# Antibody Recognition of a PITH Domain-Containing Protein

The target is a PITH domain-containing protein from Embryophyta: MGSCLHQHDCEEYECAGDWSLYKNIDITGVTALNETVEGSAKSVFKPWEQRSDLSTVLASNDDDAELIVFIPFTTDVKIKSICVVGGVDGHSPSKMRAFLNRDDIDFSQANDLTPVQEWELAENIRGELEYPTKYAKFQGVASLTLHFPSNFGADATHVHYIGLRGEATQMKRDAIANTVYEAMPNPSEHKYTKLFTCLI

The starting antibody Fv, with its heavy (HC) and light (LC) chains each numbered sequentially: VH: DVQLQESGPSLVKPSQTLSLTCSVTGDSVSGNRWSWIRKFPGNRLEYMGYVLVRDRTYYNPSLKSRISITRDTSKNQYYLDLNSVTTEDTATYYCANDQTFYWGQGTLVTVSA VL: DIVLTQSPATLSVTPGNSVSLSCRASQSVDEALHWYQQKSHESPRLLIKYADELESGIPSRFRGRGRGTRFRLSINSVETEDFGMYFCQQTGDKQPTFGGGTKLEIK

Backbone model:
Amino acid sequence: MGSCLHQHDCEEYECAGDWSLYKNIDITGVTALNETVEGSAKSVFKPWEQRSDLSTVLASNDDDAELIVFIPFTTDVKIKSICVVGGVDGHSPSKMRAFLNRDDIDFSQANDLTPVQEWELAENIRGELEYPTKYAKFQGVASLTLHFPSNFGADATHVHYIGLRGEATQMKRDAIANTVYEAMPNPSEHKYTKLFTCLI
Amino acid sequence: DVQLQESGPSLVKPSQTLSLTCSVTGDSVSGNRWSWIRKFPGNRLEYMGYVLVRDRTYYNPSLKSRISITRDTSKNQYYLDLNSVTTEDTATYYCANDQTFYWGQGTLVTVSA
Amino acid sequence: DIVLTQSPATLSVTPGNSVSLSCRASQSVDEALHWYQQKSHESPRLLIKYADELESGIPSRFRGRGRGTRFRLSINSVETEDFGMYFCQQTGDKQPTFGGGTKLEIK
Repeated sequence: MGSCLHQHDCEEYECAGDWSLYKNIDITGVTALNETVEGSAKSVFKPWEQRSDLSTVLASNDDDAELIVFIPFTTDVKIKSICVVGGVDGHSPSKMRAFLNRDDIDFSQANDLTPVQEWELAENIRGELEYPTKYAKFQGVASLTLHFPSNFGADATHVHYIGLRGEATQMKRDAIANTVYEAMPNPSEHKYTKLFTCLI
Repeated sequence: DVQLQESGPSLVKPSQTLSLTCSVTGDSVSGNRWSWIRKFPGNRLEYMGYVLVRDRTYYNPSLKSRISITRDTSKNQYYLDLNSVTTEDTATYYCANDQTFYWGQGTLVTVSA
Repeated sequence: DIVLTQSPATLSVTPGNSVSLSCRASQSVDEALHWYQQKSHESPRLLIKYADELESGIPSRFRGRGRGTRFRLSINSVETEDFGMYFCQQTGDKQPTFGGGTKLEIK
């Protein structure tokens, strides 16, 4: 039921439909390193409903599985989960490493710096898995950099969809409104969860 | 090895603008989140605001009409401007990065006639 | 604003004894709660980040725990260098806030 379709703050037990951060992504500022087709990284940020649409792809160059994707936001966000849909036949990324609030991450820095979090990914071809964040560390995010260092054995890495769920702030510079938002994450680093445990 | 150092006047008259500089070494102010925090007499800490990538800012609502936080990536510095100060703005001012938990040494600013 | 209430305001202890300091949040901050030590005329020194992660270089006698609204900082076998002010800070909201502090002093 769509009982939580309000644009104002939701209480605990947030509705799934209002958790998408897609509209908060500054698409024109999205970039990637090692993409075969210039600008293709922008095409993987699309509505949740289109996550199974494989007609667009962010692909790494042949014989180089590594990708870095820079994701700026239009406002500060809190990120609860990440969904990545990868390619078939081993083209899916196998590991994901996250860096926050930086626009200077290249491959050398990604390998030298400690990520805020990293995940061992499954082949999420149907977009059914969402990877929880350590939510306390994913607060006040103006940009997210995702490093995909490896895949499941193909010559290149393919990404078709990147979805982010969480909360965004609409606070203006001179706004009076305070933010009062809570999150209740309990995921392990490798556990998969549906963000709304009440569906069980 | 990140270091933050505050600089600016130690005395400001009421109604003037308090202007402070934070010089950063060991990291770039073009990335990360760069904050100003102050400590009042009596040990109360107040988070004033920050500047982020792409020059986005957040300001404490209690200061919203008076505060500006900016940066200059060529000098690797960021700044606090607090307008229309009163004696109640007397405090030790810290620059800080609360994502990496580095703090400056602090600078005492006294507002008095 | 999320209010952090620290208790007790002052805690007197003989070196060698153990203590526990409390920080209570008016709303859940999940694990986004950090502990600092501040001695006179010094900047805050991070001890514990994200409720229970010990900062590099901090002695293992310091331990944090908690989630949601209730947090504690424990110091096993207090040493003379441990006396000073202790503050909690939350970053689970766009408006970070600090507690009022606990003064740890020699008995």

All structures and outcomes here are computed rather than measured, and real binding may differ.

## 1. HC R33M/R56V

With HC R33M/R56V, predicted binding is about the same, and the starting design remains the working design. Val56 gives up the arginine's hydrogen bond to the backbone of target Phe73 and its contact with Thr74, while position 33 stays marginal. The pose shifts, and HC Gln99 loses its hydrogen bond to target Asn101. The contacts do not explain why these losses cost so little.

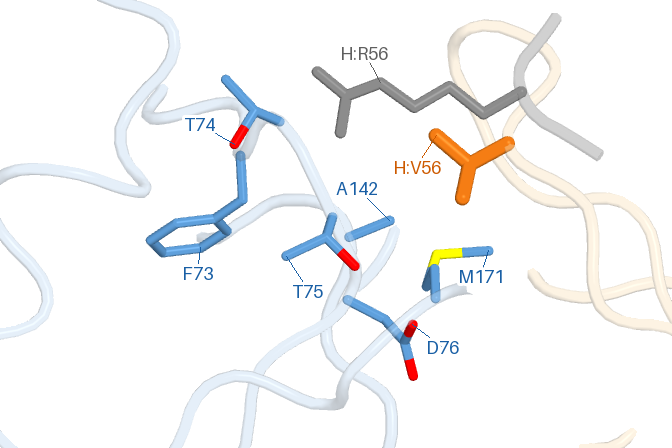
HC R56V near target Phe73, Thr74 and Asp76, with the old side chain gray, the new one orange and target residues blue. Throughout, dashed lines are the polar contacts of just the one model drawn; the text counts only contacts that most of the models share.

## 2. LC Y50D

LC Y50D is predicted to bind far worse. Tyr50 rests against Ala136 and Lys137 in a target helix; with aspartate, the antibody cannot be placed reliably. A negative charge might seem to suit the lysine, but the ring's broad surface probably matters more.

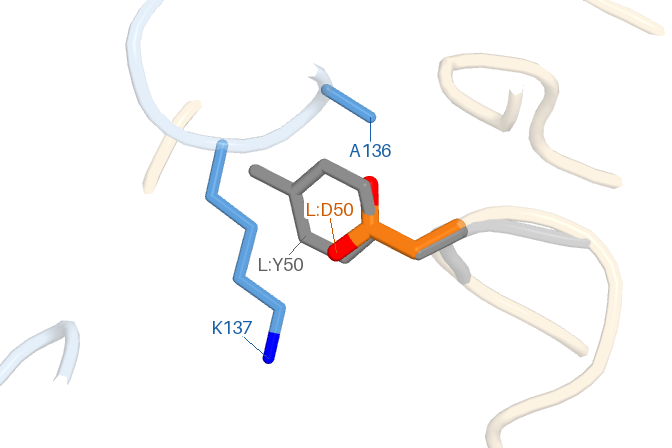
LC Y50D, laid onto the earlier pose, beside target Ala136 and Lys137.

## 3. HC Y59D

The predicted effect of HC Y59D is neutral, and the change is not kept. The pose moves, but neither residue makes a lasting contact with the target.

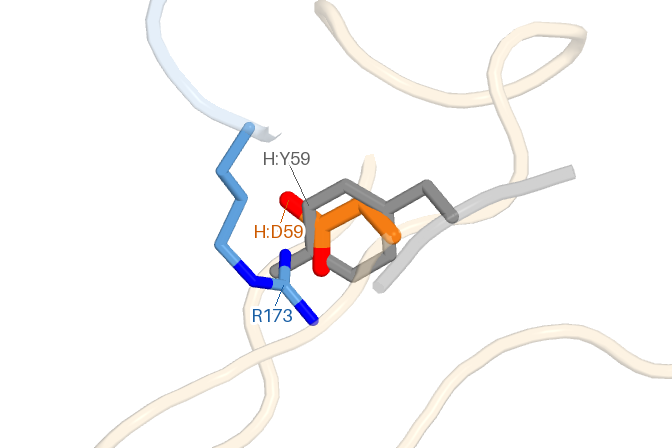
HC Y59D with target Arg173.

## 4. LC G92Y/K94L

LC G92Y/K94L brings a predicted gain and becomes the working design. In CDR-L3, Gly92 offered a backbone hydrogen bond to target Lys78, whereas Tyr92 lies against Gln139. Position 94 trades lysine's contact with target Thr169 for leucine's with Met171. As the pose shifts, HC Arg54 and Arg56 lose their packing with target Pro72 and Thr74, respectively. Added nonpolar contact may explain the gain, though neither change can be credited alone.

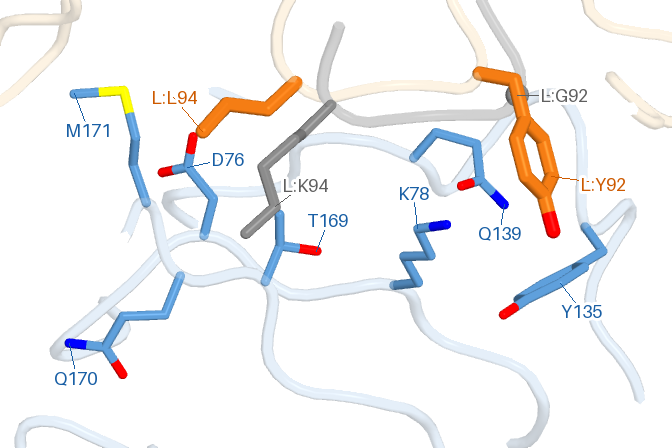
LC G92Y/K94L among target Lys78, Gln139, Thr169 and Met171.

## 5. HC Y59F

HC Y59F leaves predicted binding essentially unchanged and is set aside. Removing the hydroxyl presumably matters little because neither ring engages the target.

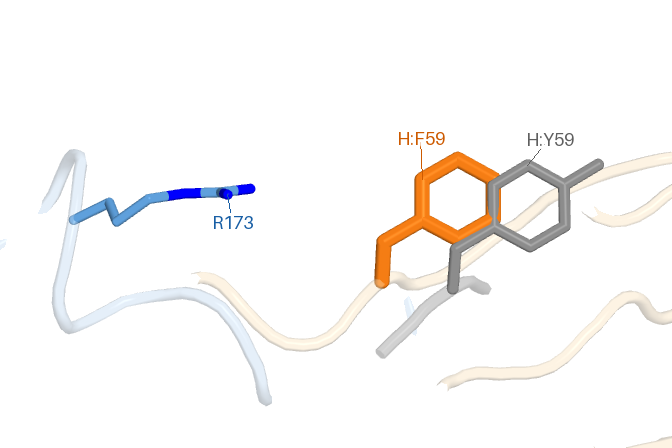
HC Y59F with target Arg173.

## 6. HC Y59T and LC Y50E

Combining HC Y59T with LC Y50E gives a large predicted loss. No dependable binding mode emerges. Since HC position 59 tolerated other changes, the likelier cause is again the removal of the LC Tyr50 ring from target Ala136 and Lys137. Glutamate's longer reach appears no substitute.

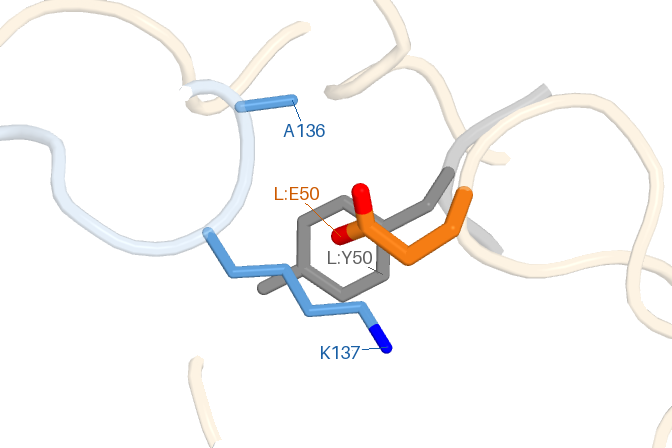
LC Y50E, laid onto the earlier pose, beside target Ala136 and Lys137.

## 7. HC L52N

HC L52N is expected to be a far stronger binder and is carried forward. Leu52, in CDR-H2, lay against target Ala142; the similarly sized but polar asparagine donates a hydrogen bond to Asp76. In the adjusted pose, HC Arg54 meets target Pro72 and Ala142, and LC Tyr92 gains the backbone bond to Lys78, although a salt bridge from HC Asp27 to target Arg102 disappears. Supplying a partner for the carboxylate seems to improve the fit of both chains.

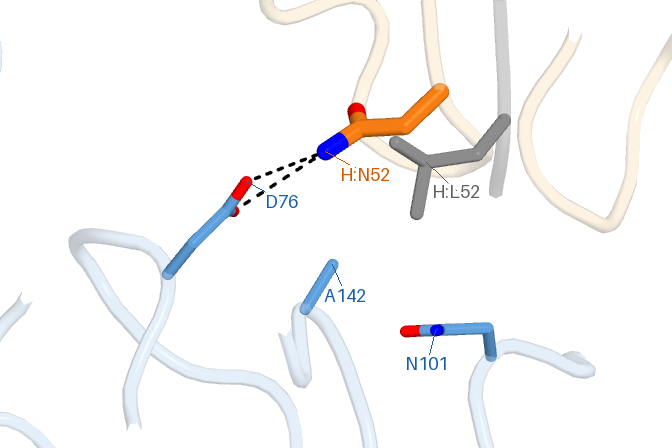
HC L52N among target Asp76, Asn101 and Ala142.

## 8. LC Y92S/L94R

For LC Y92S/L94R, the predicted effect is negative. Ser92 keeps the backbone bond to target Lys78 but forfeits the ring's contacts with Tyr135 and Gln139. Leu94 had settled against target Thr169 and Met171, while arginine only grazes Thr169 and Gln170. Together, these losses suggest that CDR-L3 benefits from side-chain packing.

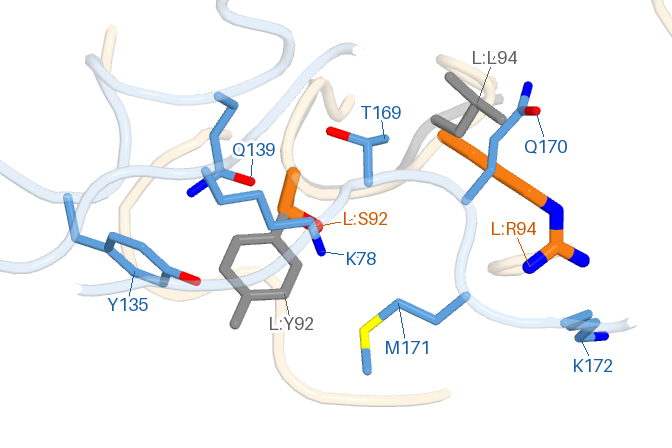
LC Y92S/L94R near target Lys78, Tyr135, Gln139, Thr169 and Met171.

## 9. HC Q99N

HC Q99N is predicted to bind worse. Gln99, in CDR-H3, hydrogen-bonds to the backbone of target Leu100 and both bonds to and lies along Asn101. Asparagine reaches the backbone of each but loses the packing. Elsewhere, LC Tyr92 parts from target Lys78 and Tyr135, and HC Asp27 approaches the like-charged Asp104. An amide one methylene shorter apparently fits less well.

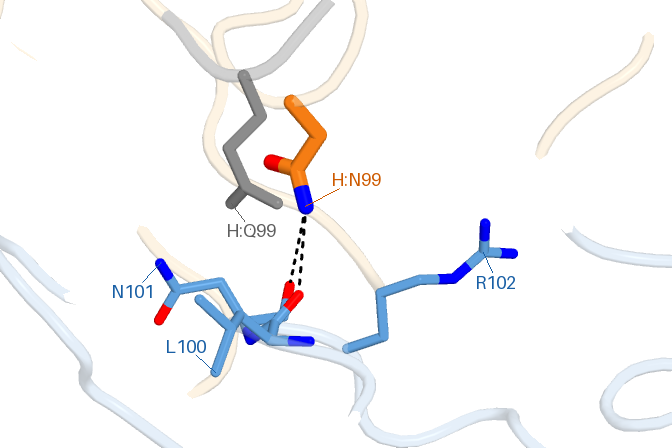
HC Q99N beside target Leu100, Asn101 and Arg102.

## 10. HC Y58D and LC Y50G

With HC Y58D and LC Y50G, the variant is expected to be a much weaker binder. HC Tyr58 only brushed target Met171, so little contact is lost there. LC Gly50, however, abandons target Lys137 and scarcely reaches Ala136. Neighboring LC residues find new contacts, but Tyr92 leaves target Tyr135 and Gln139. Since glycine is uncharged, the missing LC ring is the simplest explanation common to all the changes at this position.

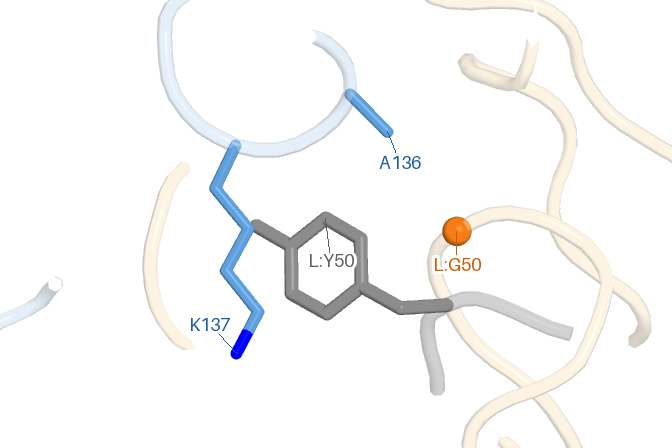
LC Y50G beside target Ala136 and Lys137.

## 11. HC Y50L/R56N

HC Y50L/R56N makes no clear difference to predicted binding and is not adopted. Leu50 cannot make tyrosine's hydrogen bond to target Asp76. Asn56 loses arginine's salt bridge to Asp76, its bonds to the Phe73 and Thr74 backbone, and its contact with Thr75. The pose shifts, however, and HC Arg33 pairs with target Asp76 and bonds to the Gly140 backbone, which may compensate.

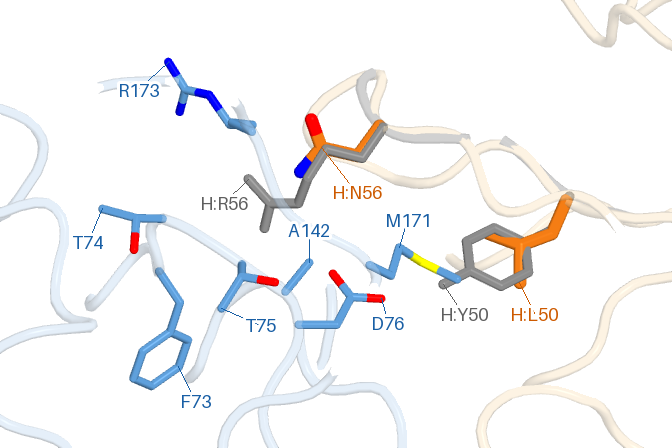
HC Y50L/R56N near target Phe73, Thr74, Thr75 and Asp76.

## 12. HC R54V and LC D30M

A predicted loss follows from HC R54V with LC D30M. Arg54 forms a salt bridge with target Asp26 and lies against Pro72 and Ala142; the short, neutral valine keeps only a faint contact with Ala142. LC Met30 meets target Tyr135 more fully than aspartate did, but this probably cannot offset the missing arginine.

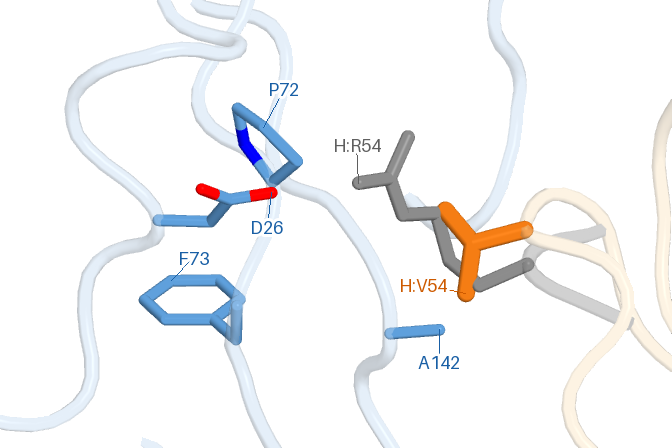
HC R54V near target Asp26, Pro72 and Ala142.

## 13. HC T57E/Q99L

The HC T57E/Q99L variant is expected to bind more weakly. Position 57 loses only a glancing contact with target Met171, which HC Tyr58 takes up. Leu99 has no side-chain amide to bond with target Leu100 or Asn101, and it hardly reaches the latter. Alongside Q99N, this suggests that the site needs both glutamine's length and its polarity.

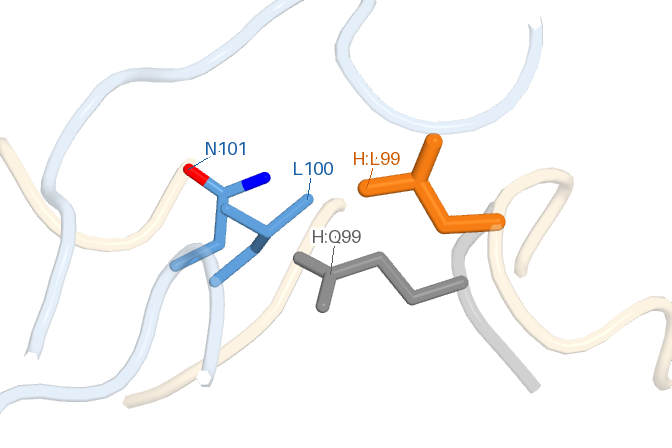
HC Q99L beside target Leu100 and Asn101.

## 14. HC V53N and LC Q95P

HC V53N with LC Q95P is predicted to bind better and becomes the working design. Val53 merely lay against target Asn101 and Asp103. Asparagine keeps the Asn101 contact and hydrogen-bonds to Asp103 and Ser143. Salt bridges also form from HC Arg54 to target Asp103 and from LC Asp93 to Lys78, while contacts with Pro72 and Met171 lapse. The new amide plausibly suits its polar surroundings, but LC Pro95, though clear of the target, may help by shaping its loop.

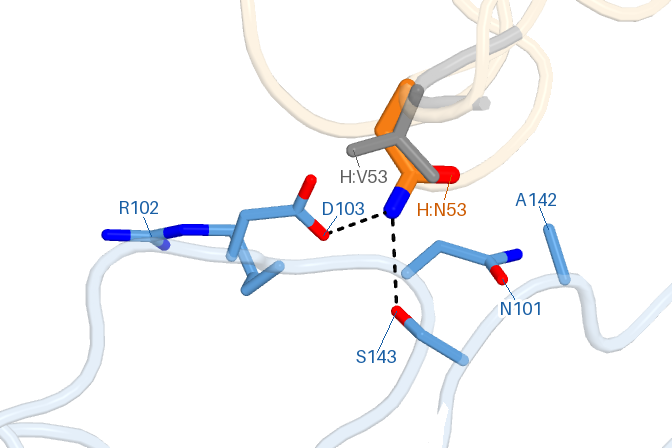
HC V53N among target Asn101, Asp103 and Ser143.

## 15. HC N53Y/R56Y

The predicted effect of HC N53Y/R56Y is strongly negative. Tyr53 bonds to target Ser143 and meets Ala142 but leaves Asn101 and Asp103. Tyr56 lies along target Thr74 and Thr75, without arginine's links to Phe73 and Asp76. The pose shifts, breaking the HC Arg54 bridge to target Asp103 and the HC Gln99 bond to Asn101. Smaller replacements at position 56 were tolerated, so added bulk or the loss of Asn53 seems likelier to matter than the missing charge.

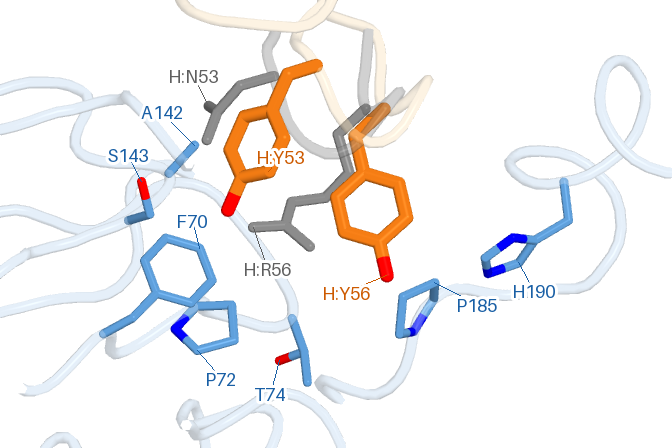
HC N53Y/R56Y near target Pro72, Thr74, Ala142 and Ser143, with the old binder laid onto the new pose.

## 16. HC R54P and LC L94P

Pairing HC R54P with LC L94P produces a predicted loss. Pro54 surrenders the salt bridges to target Asp26 and Asp103 and the contact with Ala142. HC Asn52 also loses its bond to target Asp76, and HC Asn32 and Asn53 part from Asn101, perhaps because proline distorts CDR-H2. LC Pro94 reaches target Thr169 and Met171, where leucine no longer held, and HC Asp27 and Arg33 gain salt bridges, evidently without making up the difference.

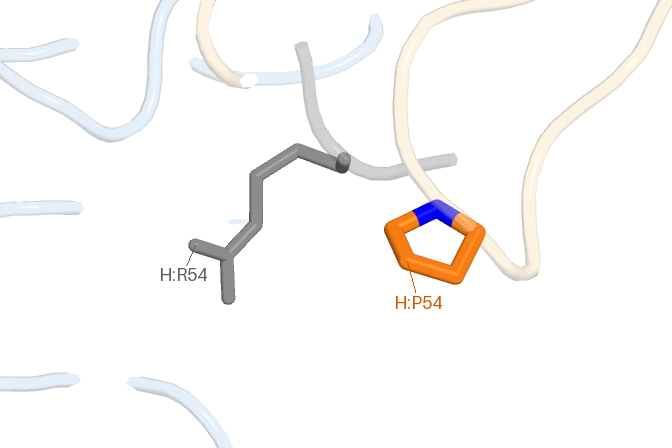
HC R54P, with the old binder laid onto the new pose and no target residue near enough to draw.

## The resulting design

The best design is variant 14, carrying HC L52N/V53N and LC G92Y/K94L/Q95P. It is predicted to bind far better than the start, with a confidently modelled interface.

Its sequence is: VH: DVQLQESGPSLVKPSQTLSLTCSVTGDSVSGNRWSWIRKFPGNRLEYMGYVNNRDRTYYNPSLKSRISITRDTSKNQYYLDLNSVTTEDTATYYCANDQTFYWGQGTLVTVSA VL: DIVLTQSPATLSVTPGNSVSLSCRASQSVDEALHWYQQKSHESPRLLIKYADELESGIPSRFRGRGRGTRFRLSINSVETEDFGMYFCQQTYDLPPTFGGGTKLEIK

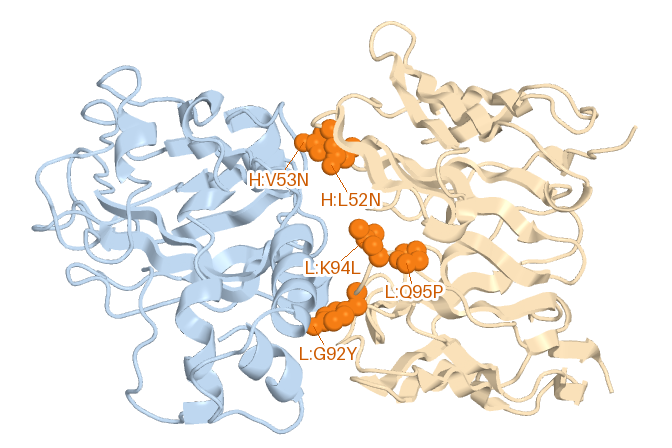
The final complex, with the target pale blue, the binder pale orange and side chains that differ from the start as orange spheres.

## What this target wants

On the heavy chain, the predictions favor well-sized polar side chains: Asn52 for target Asp76, Asn53 for Asp103 and Ser143, Arg54 for Asp26 and Asp103, and Gln99 for Leu100 and Asn101. HC Tyr50 and Arg56 also engage target Asp76 but appear replaceable, and HC position 59 seems permissive.

On the light chain, they favor aromatic surface, above all Tyr50 against target Ala136 and Lys137, and probably Tyr92 against Tyr135 and Gln139. LC Glu53 and Asp93 supply negative charges for target Lys137 and Lys78, respectively.

The predictions argue against acidic residues or glycine at LC position 50, a shorter or nonpolar residue at HC position 99, valine or proline at HC position 54, and tyrosines together at HC positions 53 and 56.